The surface covered by the binder lay mainly across the β-strands of proteasome assembly chaperone 3 from Ostreococcus, extending into neighbouring loops and a stretch near the N terminus. The binder was a 118-residue nanobody, numbered here sequentially rather than by an antibody scheme. All structures were modelled, so every effect on binding is a prediction and not a measurement.

Target sequence: MFPPRSGACACEIASVHTEFLITEYTDRVLVVATQIGKLGTVYHLRRDVPGELSLQRADADALADDEGLARCETLIGRRDDATLDACARRIGEVLFARGLEKPIVCALGLRSGCGLEAKRAVASTAIERASELLGIAQ

Starting nanobody sequence: QVQLVEYGGGSVQAGGYLRLSCVASGSISGINLMGWYRQAPGKERELVASILGEEYTYYADSVKGRFTISRDNAKNTVYLQMNSLKPEDTAVYYCAALVLGRGLSEYWGQGTQVTVSS

In silico complex, binder last:
């Protein structure tokens, strides 16, 4: 068996050198994005099972926004950084919507000055690089 | 450059235990994913366990609950504690490191033989 498929890239996001590592294990995917050369906060992202969300007795407007919803748990690091949490959730939501069945371990080591627009760019880059490695489109 | 050297292989009876060590020479700075792979005769190399940073560990289903990966960064060493060994665990065990920094660098040790007798 060949070692897990892995891909890496680097780019500038908001003029900050940012490195990405994507690794596919048998039963999960590892996504790393770092500006500081460290893991930062590590999240576990699970695909929310859409068929278990019944609209029969629930507020339909609240459930309409749950397509591709990722369940997000912090494994390592800070638990009080809402915009970083949102960055991780976005990565999971898009990849699950594109058909990824495996859970994701997502490590985000971003600079303290990384603003919301930069975090969105980090998420977009991670999504596209992971999609390329995993062979999932859209 | 990083060089990896495995220690601790050998022969043991089924049900026994071994502890493998992987000593890295040279500086591993930045993000690294270190792990153990094994290759049995006539089979493809397979991932056994990996550790990202100091805390996130991954195990193949075949070894969960029996093997434990850990690391000691002060000694630049990654360990694989192998308990409840089975004949099916017989293989050459390789240490590997994926190091992120100006691209992805992949390093492998030369391997150490583990033989488990019935």
């Amino acid at each position: 068996m060949f070692p897990p498929r892995s891909g890496a890239c680097a780019c500038e996001i908001a003029s900050v050198h940012t490195e990405f590592l994507i690794t596919e294990y048998t039963d999960r995917v590892l996504v790393v994005a770092t500006q500081i050369g460290k893991l930062g906060t590590v999240y576990h992202l699970r695909r929310d099972v859409p068929g278990e969300l019944s609209l029969q007795r629930a507020d339909a407007d609240a459930l309409a926004d749950d397509e591709g919803l990722a369940r997000c748990e912090t494994l390592i690091g800070r638990r009080d950084d809402a915009t970083l949490d949102a960055c991780a959730r976005r990565i999971g939501e898009v990849l699950f919507a594109r058909g990824l069945e495996k859970p994701i371990v997502c490590a985000l080591g971003l600079r303290s000055g990384c603003g919301l627009e930069a975090k969105r760019a980090v998420a977009s880059t991670a999504i596209e690089r992971a999609s390329e490695l995993l062979g999932i489109a859209q | 450059q990083v060089q990896l050297v495995e220690y601790g292989g050998g022969s043991v009876q089924a049900g026994g235990y071994l502890r493998l060590s992987c000593v890295a020479s040279g500086s591993i700075s930045g993000i690294n994913l270190m792990g153990w792979y094994r290759q049995a005769p006539g089979k493809e190399r397979e991932l056994v366990a990996s550790i990202l940073g100091e805390e996130y560990t991954y195990y193949a289903d075949s070894v969960k609950g029996r093997f434990t990966i850990s690391r000691d960064n002060a000694k630049n060493t990654v360990y694989l504690q192998m308990n409840s060994l089975k004949p099916e665990d017989t293989a050459v065990y390789y240490c590997a490191a994926l190091v992120l920094g100006r691209g992805l660098s992949e390093y492998w040790g030369q391997g150490t033989q583990v033989t488990v007798s019935s």

Each variant was compared with the working design, the best obtained up to that point. The first combined Leu33Ile in CDR1 with Ser50Asp and Glu55Thr in CDR2. Leu33 had grazed target Thr23, Tyr25 and Leu30, Ser50 had hydrogen-bonded to Tyr25, and Glu55 had rested against Ile76. This variant was predicted to be a stronger binder and became the working design. Ile33 also reached target Leu21, Asp50 kept the hydrogen bond while packing against Tyr25, and Thr55 only brushed Ile76. The binder's Thr57 gained a backbone hydrogen bond to target Arg28, and its Tyr58 switched hydrogen-bonding partner from Asp27 to Thr26. CDR2 may have seated better, although no single mutation could be credited.

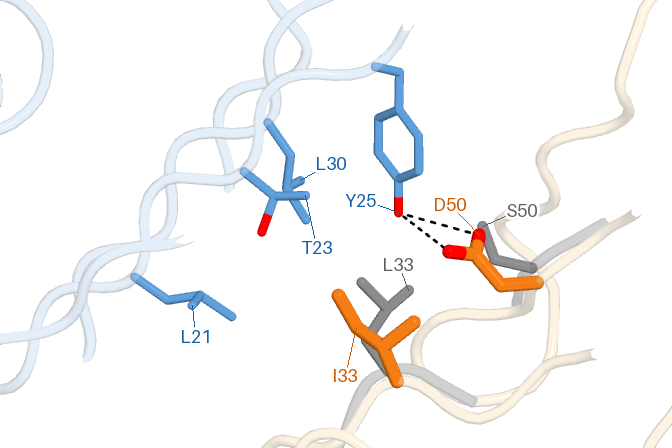
Leu33Ile and Ser50Asp near target Leu21, Thr23, Tyr25 and Leu30, with old side chains in gray, new ones in orange and target residues in blue. The close-ups each come from a single predicted structure, whose polar contacts are dashed; a bond that most other predictions lack is treated as absent in the text.

Ile33Val was next paired with Gly53Asp in CDR2. Ile33 had lightly touched target Leu21, Thr23, Tyr25 and Leu30, and Gly53 had skimmed Leu39. The model expected binding to fall sharply. Val33 no longer reached Leu21 or Thr23, while Asp53 pressed against Leu39. Either the shorter side chain or a carboxylate on a hydrophobic surface could have been responsible.

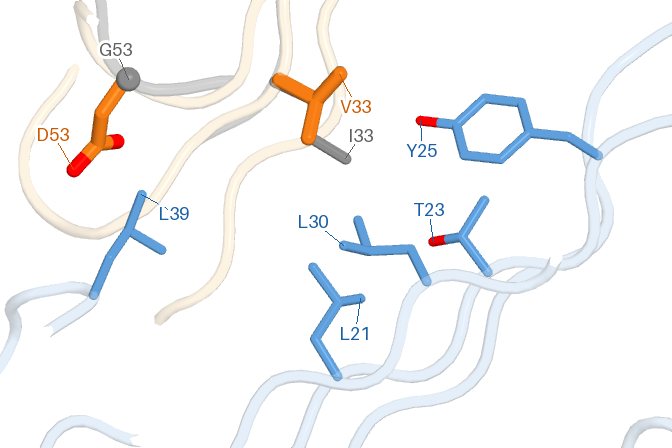
Ile33Val and Gly53Asp beside target Leu21, Thr23, Tyr25, Leu30 and Leu39.

Ile33Val was also combined with Leu104Ser, at a CDR3 leucine that had lain against target Ser6, Ala8 and Leu21. Once these mutations were made, the predicted interaction was severely undermined. The nanobody could not be placed reliably, so no new contacts could be read. Both mutations removed nonpolar bulk near target Leu21, a plausible cause.

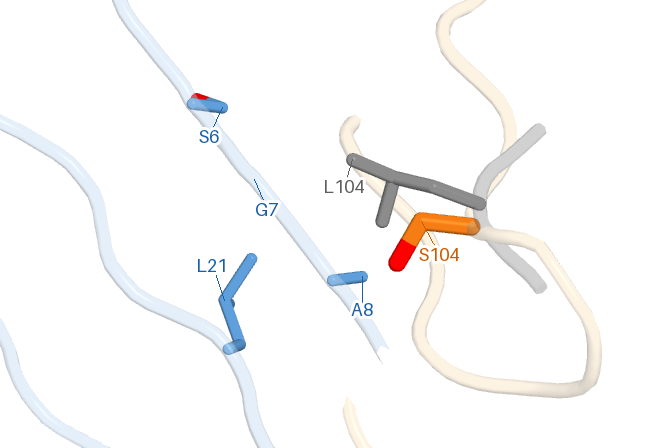
Leu104Ser with target Ser6, Gly7, Ala8 and Leu21.

Another variant joined Leu104Ser to Leu100Met, also in CDR3, where Leu100 had contacted target Glu19 and Leu21. It was predicted to be a much weaker binder. Met100 spread onto target Phe20 and Val32, and the binder's Ile31 gained Thr34, but Ser104 retained only a faint contact with Ala8. Lost packing at position 104 would fit both variants carrying this serine, though neither isolated it.

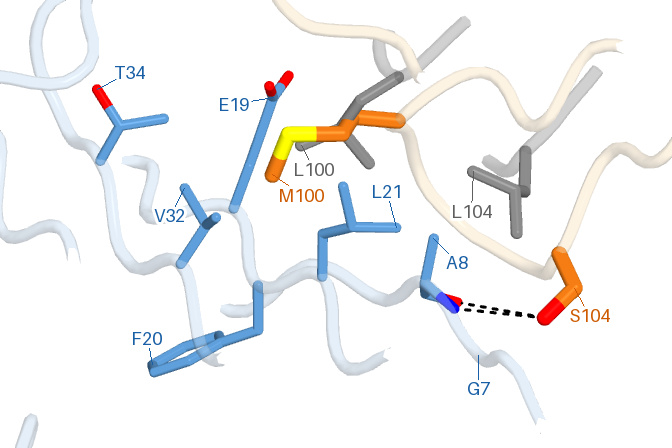
Leu100Met and Leu104Ser among target Ala8, Glu19, Phe20, Leu21 and Val32.

Gly30Leu altered a CDR1 residue that had just reached target Gly37. The model expected a steep drop in binding. Leu30 found no lasting partner, the binder's Tyr37 lost target Pro3, and its Asp61 lay near the like-charged target Asp27. The loop may have needed the backbone freedom of glycine, with the distant changes reflecting a shifted pose.

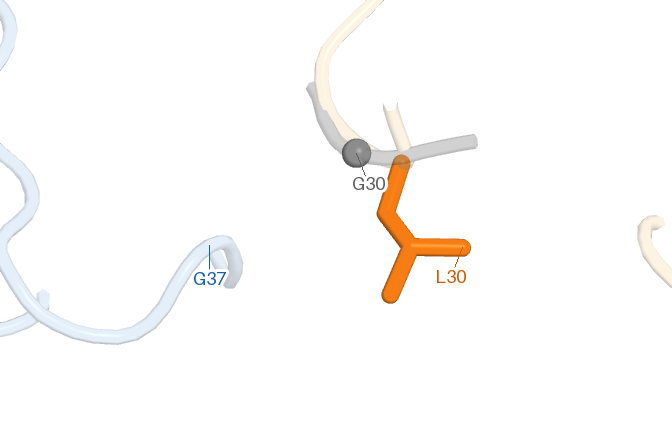
Gly30Leu next to target Gly37.

Leu100Thr and Glu106Phe were introduced together in CDR3. Leu100 had sat against target Glu19 and Leu21, whereas Glu106 had scarcely met Met1. With both in place, the modelled interaction was greatly weakened. Phe106 covered target Pro3 and Pro4, but Thr100 only grazed the leucine's former partners. The binder's Ile31 also lost Gly37 and Lys38, and its Tyr37 lost Pro3. The new aromatic contact apparently could not offset these losses, and may have contributed to them.

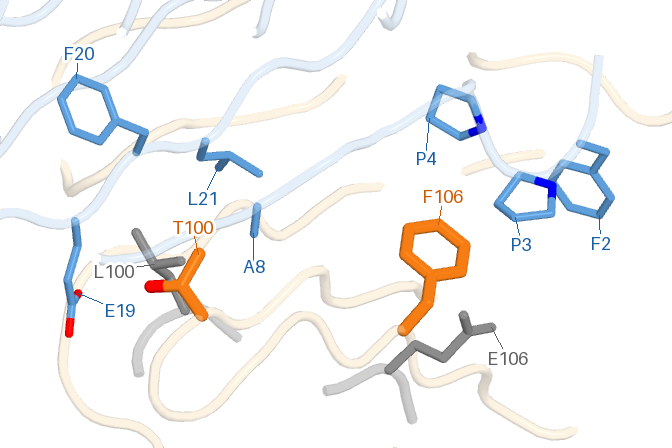
Leu100Thr and Glu106Phe with target Pro3, Pro4, Glu19 and Leu21.

Ile31Tyr in CDR1 was accompanied by Ala96Leu at the base of CDR3. Ile31 had nestled against the target loop of Gly37, Lys38 and Leu39, while Ala96 had made no consistent contact. The variant was predicted to bind far more weakly. Tyr31 kept those partners, added Val32 and hydrogen-bonded to the backbone of Lys38 and Leu39. Leu96 reached target Pro3, although the binder's Leu47 lost Pro4. These mostly richer contacts did not explain the outcome.

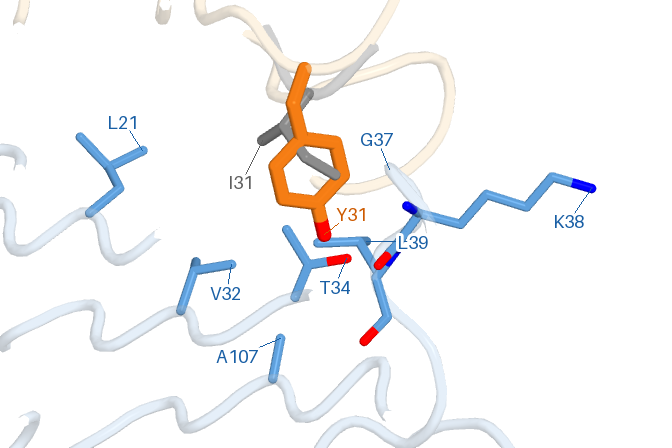
Ile31Tyr beside target Val32, Gly37, Lys38 and Leu39.

Tyr56Phe removed the hydroxyl from a CDR2 residue that had hydrogen-bonded to target Arg28 and leaned on Val105. The model expected binding to rise substantially, and the mutation entered the working design. Phe56 gave up the hydrogen bond and settled among target Leu39, Val42, Leu75, Ile76 and Val105. Without a hydroxyl to satisfy, the ring was probably free to bury itself in this hydrophobic patch.

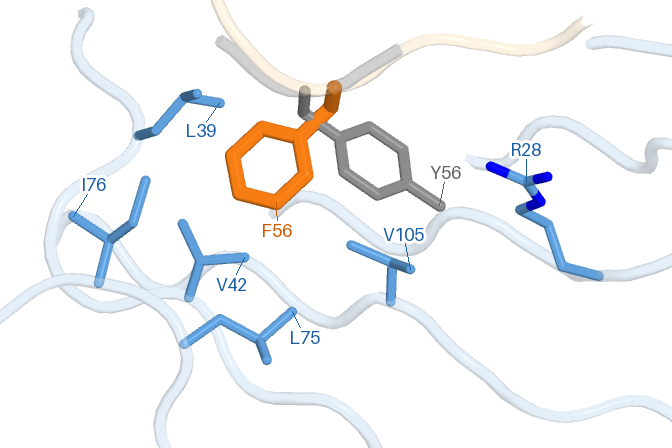
Tyr56Phe among target Arg28, Leu39, Val42, Leu75, Ile76 and Val105.

Leu98Ser and Gly103His changed CDR3 residues that had only brushed target Ser6 and Ala8, respectively. Once they were made, the predicted interaction was strengthened, and both were carried forward. Ser98 had no stable contact, and His103 still only skimmed Ala8. The binder's Arg102 exchanged a backbone hydrogen bond to target Glu19 for packing against Ala10, while its Leu104 lost Ala8. The loop seemed to have rearranged, but the contacts offered no clear reason for the gain.

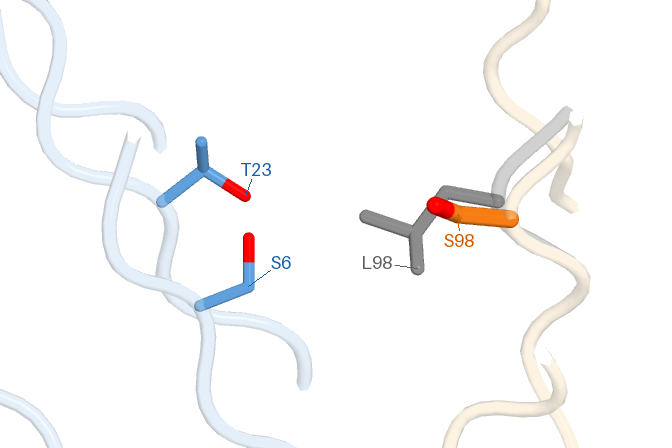
Leu98Ser near target Ser6 and Thr23.

Ile31Thr placed a smaller, polar side chain where isoleucine had met target Gly37, Lys38 and Leu39. This variant was predicted to be a weaker binder than the working design. Thr31 made a backbone-to-backbone hydrogen bond with Gly37 in place of that packing, and the binder's Arg102 lost target Ala10. A close nonpolar fit against this loop appeared to be worth more than a hydrogen bond.

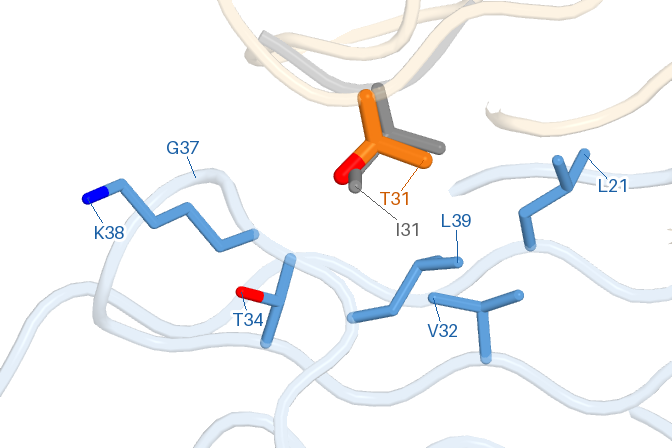
Ile31Thr against target Gly37, Lys38 and Leu39.

Tyr58Leu replaced a CDR2 ring that had lain against target Tyr25 and Asp27 and hydrogen-bonded to Thr26. The model expected binding to fall markedly. No dependable binding arrangement emerged. Leucine offered neither a flat aromatic face nor a hydroxyl, and this partly polar site may have required one or both.

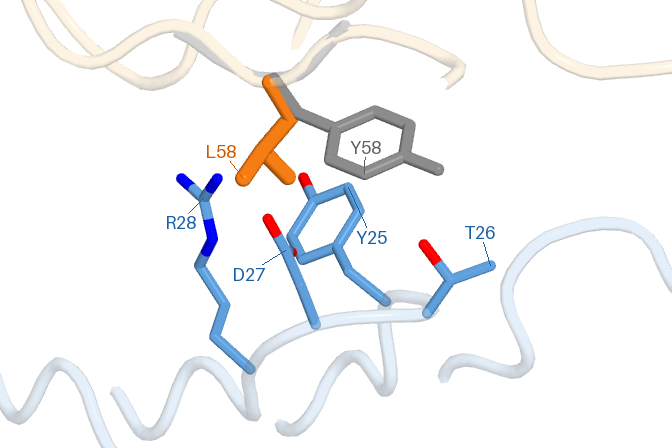
Tyr58Leu laid onto the working design's pose, with target Tyr25, Thr26, Asp27 and Arg28.

Phe56Tyr returned the hydroxyl to a ring that, in the current working design, contacted target Leu39, Val42 and Ile76. With this mutation, the modelled interaction was heavily undermined. Tyr56 again hydrogen-bonded to Arg28 and lay against Arg28 and Val105, away from the phenylalanine's partners. The reversal supported the inference that hydrophobic burial mattered more here than the polar bond.

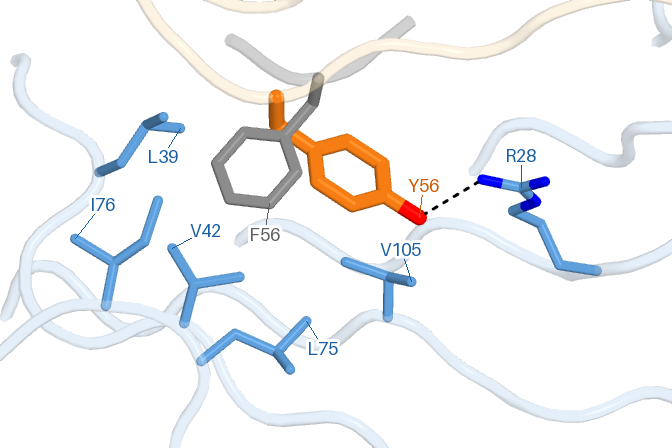
Phe56Tyr with target Arg28, Leu39, Val42, Ile76 and Val105.

Ile31Ser, Asp50Tyr and Gly101Ser together altered all three CDRs. Ile31 had contacted target Gly37, Lys38 and Leu39, Asp50 had bonded to and packed against Tyr25, and Gly101 had grazed Cys9, Ala10 and Glu19. The variant was predicted to be a far weaker binder. Its position on the target was too uncertain to interpret. Lost packing at position 31 would agree with the threonine result, but crowding at 50 or 101 was also possible.

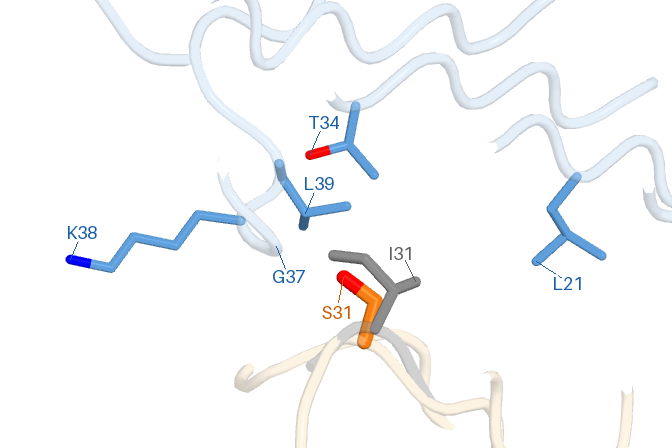
Ile31Ser laid onto the working design's pose, near target Gly37, Lys38 and Leu39.

Leu100Ser shortened a side chain that now rested on target Glu19, Phe20 and Leu21. The model expected a large loss of binding. Ser100 hydrogen-bonded to Glu19 but gave up the packing, while the binder's Arg102 lost target Ala10 and its Leu104 lost Leu21. The leucine probably helped hold CDR3 against the strands, a role that a small polar residue could not fill.

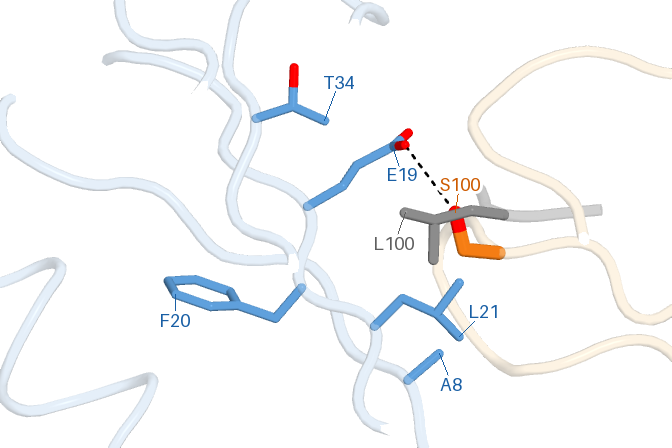
Leu100Ser beside target Glu19, Phe20 and Leu21.

Ile33Tyr introduced a large ring where isoleucine had made light contact with target Leu21, Thr23, Tyr25 and Leu30. Once it was made, the predicted interaction was severely weakened. The model found no convincing placement for the nanobody. The space over these strands may have been too shallow for tyrosine.

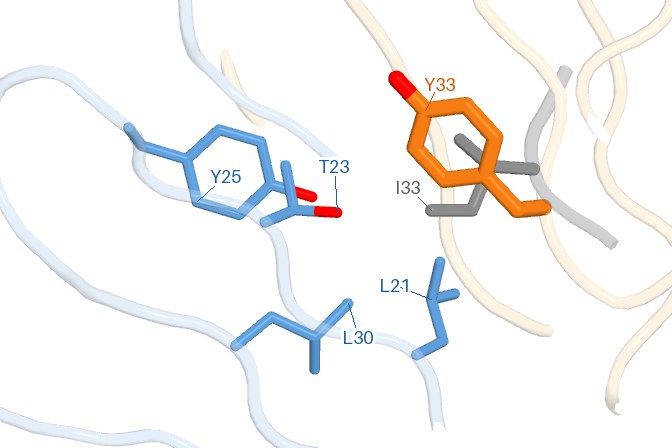
Ile33Tyr with target Leu21, Thr23, Tyr25 and Leu30.

The best design overall carried Leu33Ile, Ser50Asp, Glu55Thr, Tyr56Phe, Leu98Ser and Gly103His. It was predicted to bind far better than the starting nanobody, with a confidently modelled interface.

Final nanobody sequence: QVQLVEYGGGSVQAGGYLRLSCVASGSISGINIMGWYRQAPGKERELVADILGETFTYYADSVKGRFTISRDNAKNTVYLQMNSLKPEDTAVYYCAASVLGRHLSEYWGQGTQVTVSS

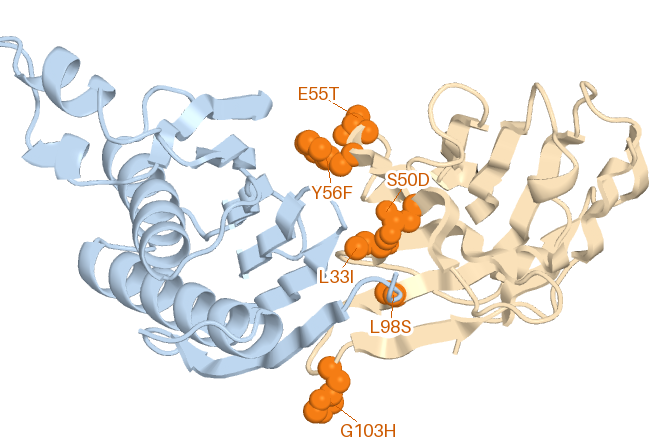
The final complex, with the target in pale blue, the binder in pale orange and side chains that differ from the start as orange spheres.

Taken together, the predictions favored a binder that covered the target's hydrophobic patches with well-fitted nonpolar side chains. The clearest preference was for phenylalanine at binder position 56, against target Leu39, Val42 and Ile76. Isoleucine suited position 31, on the Gly37 to Leu39 loop, and leucine suited position 100 and, less certainly, 104, both beside target Leu21. Position 33 appeared to need a medium-sized aliphatic residue, and position 30 favored glycine over leucine.

Around target Tyr25 to Arg28, the favored design used polar contacts from Asp50, the Thr57 backbone and Tyr58, with a salt bridge from framework Lys64 to target Asp27. The predictions argued against removing the tyrosine at 58 and against adding bulk at 30 or 33. Most consistently, they disfavored trading hydrophobic packing for a hydrogen bond at binder positions 31, 56 and 100.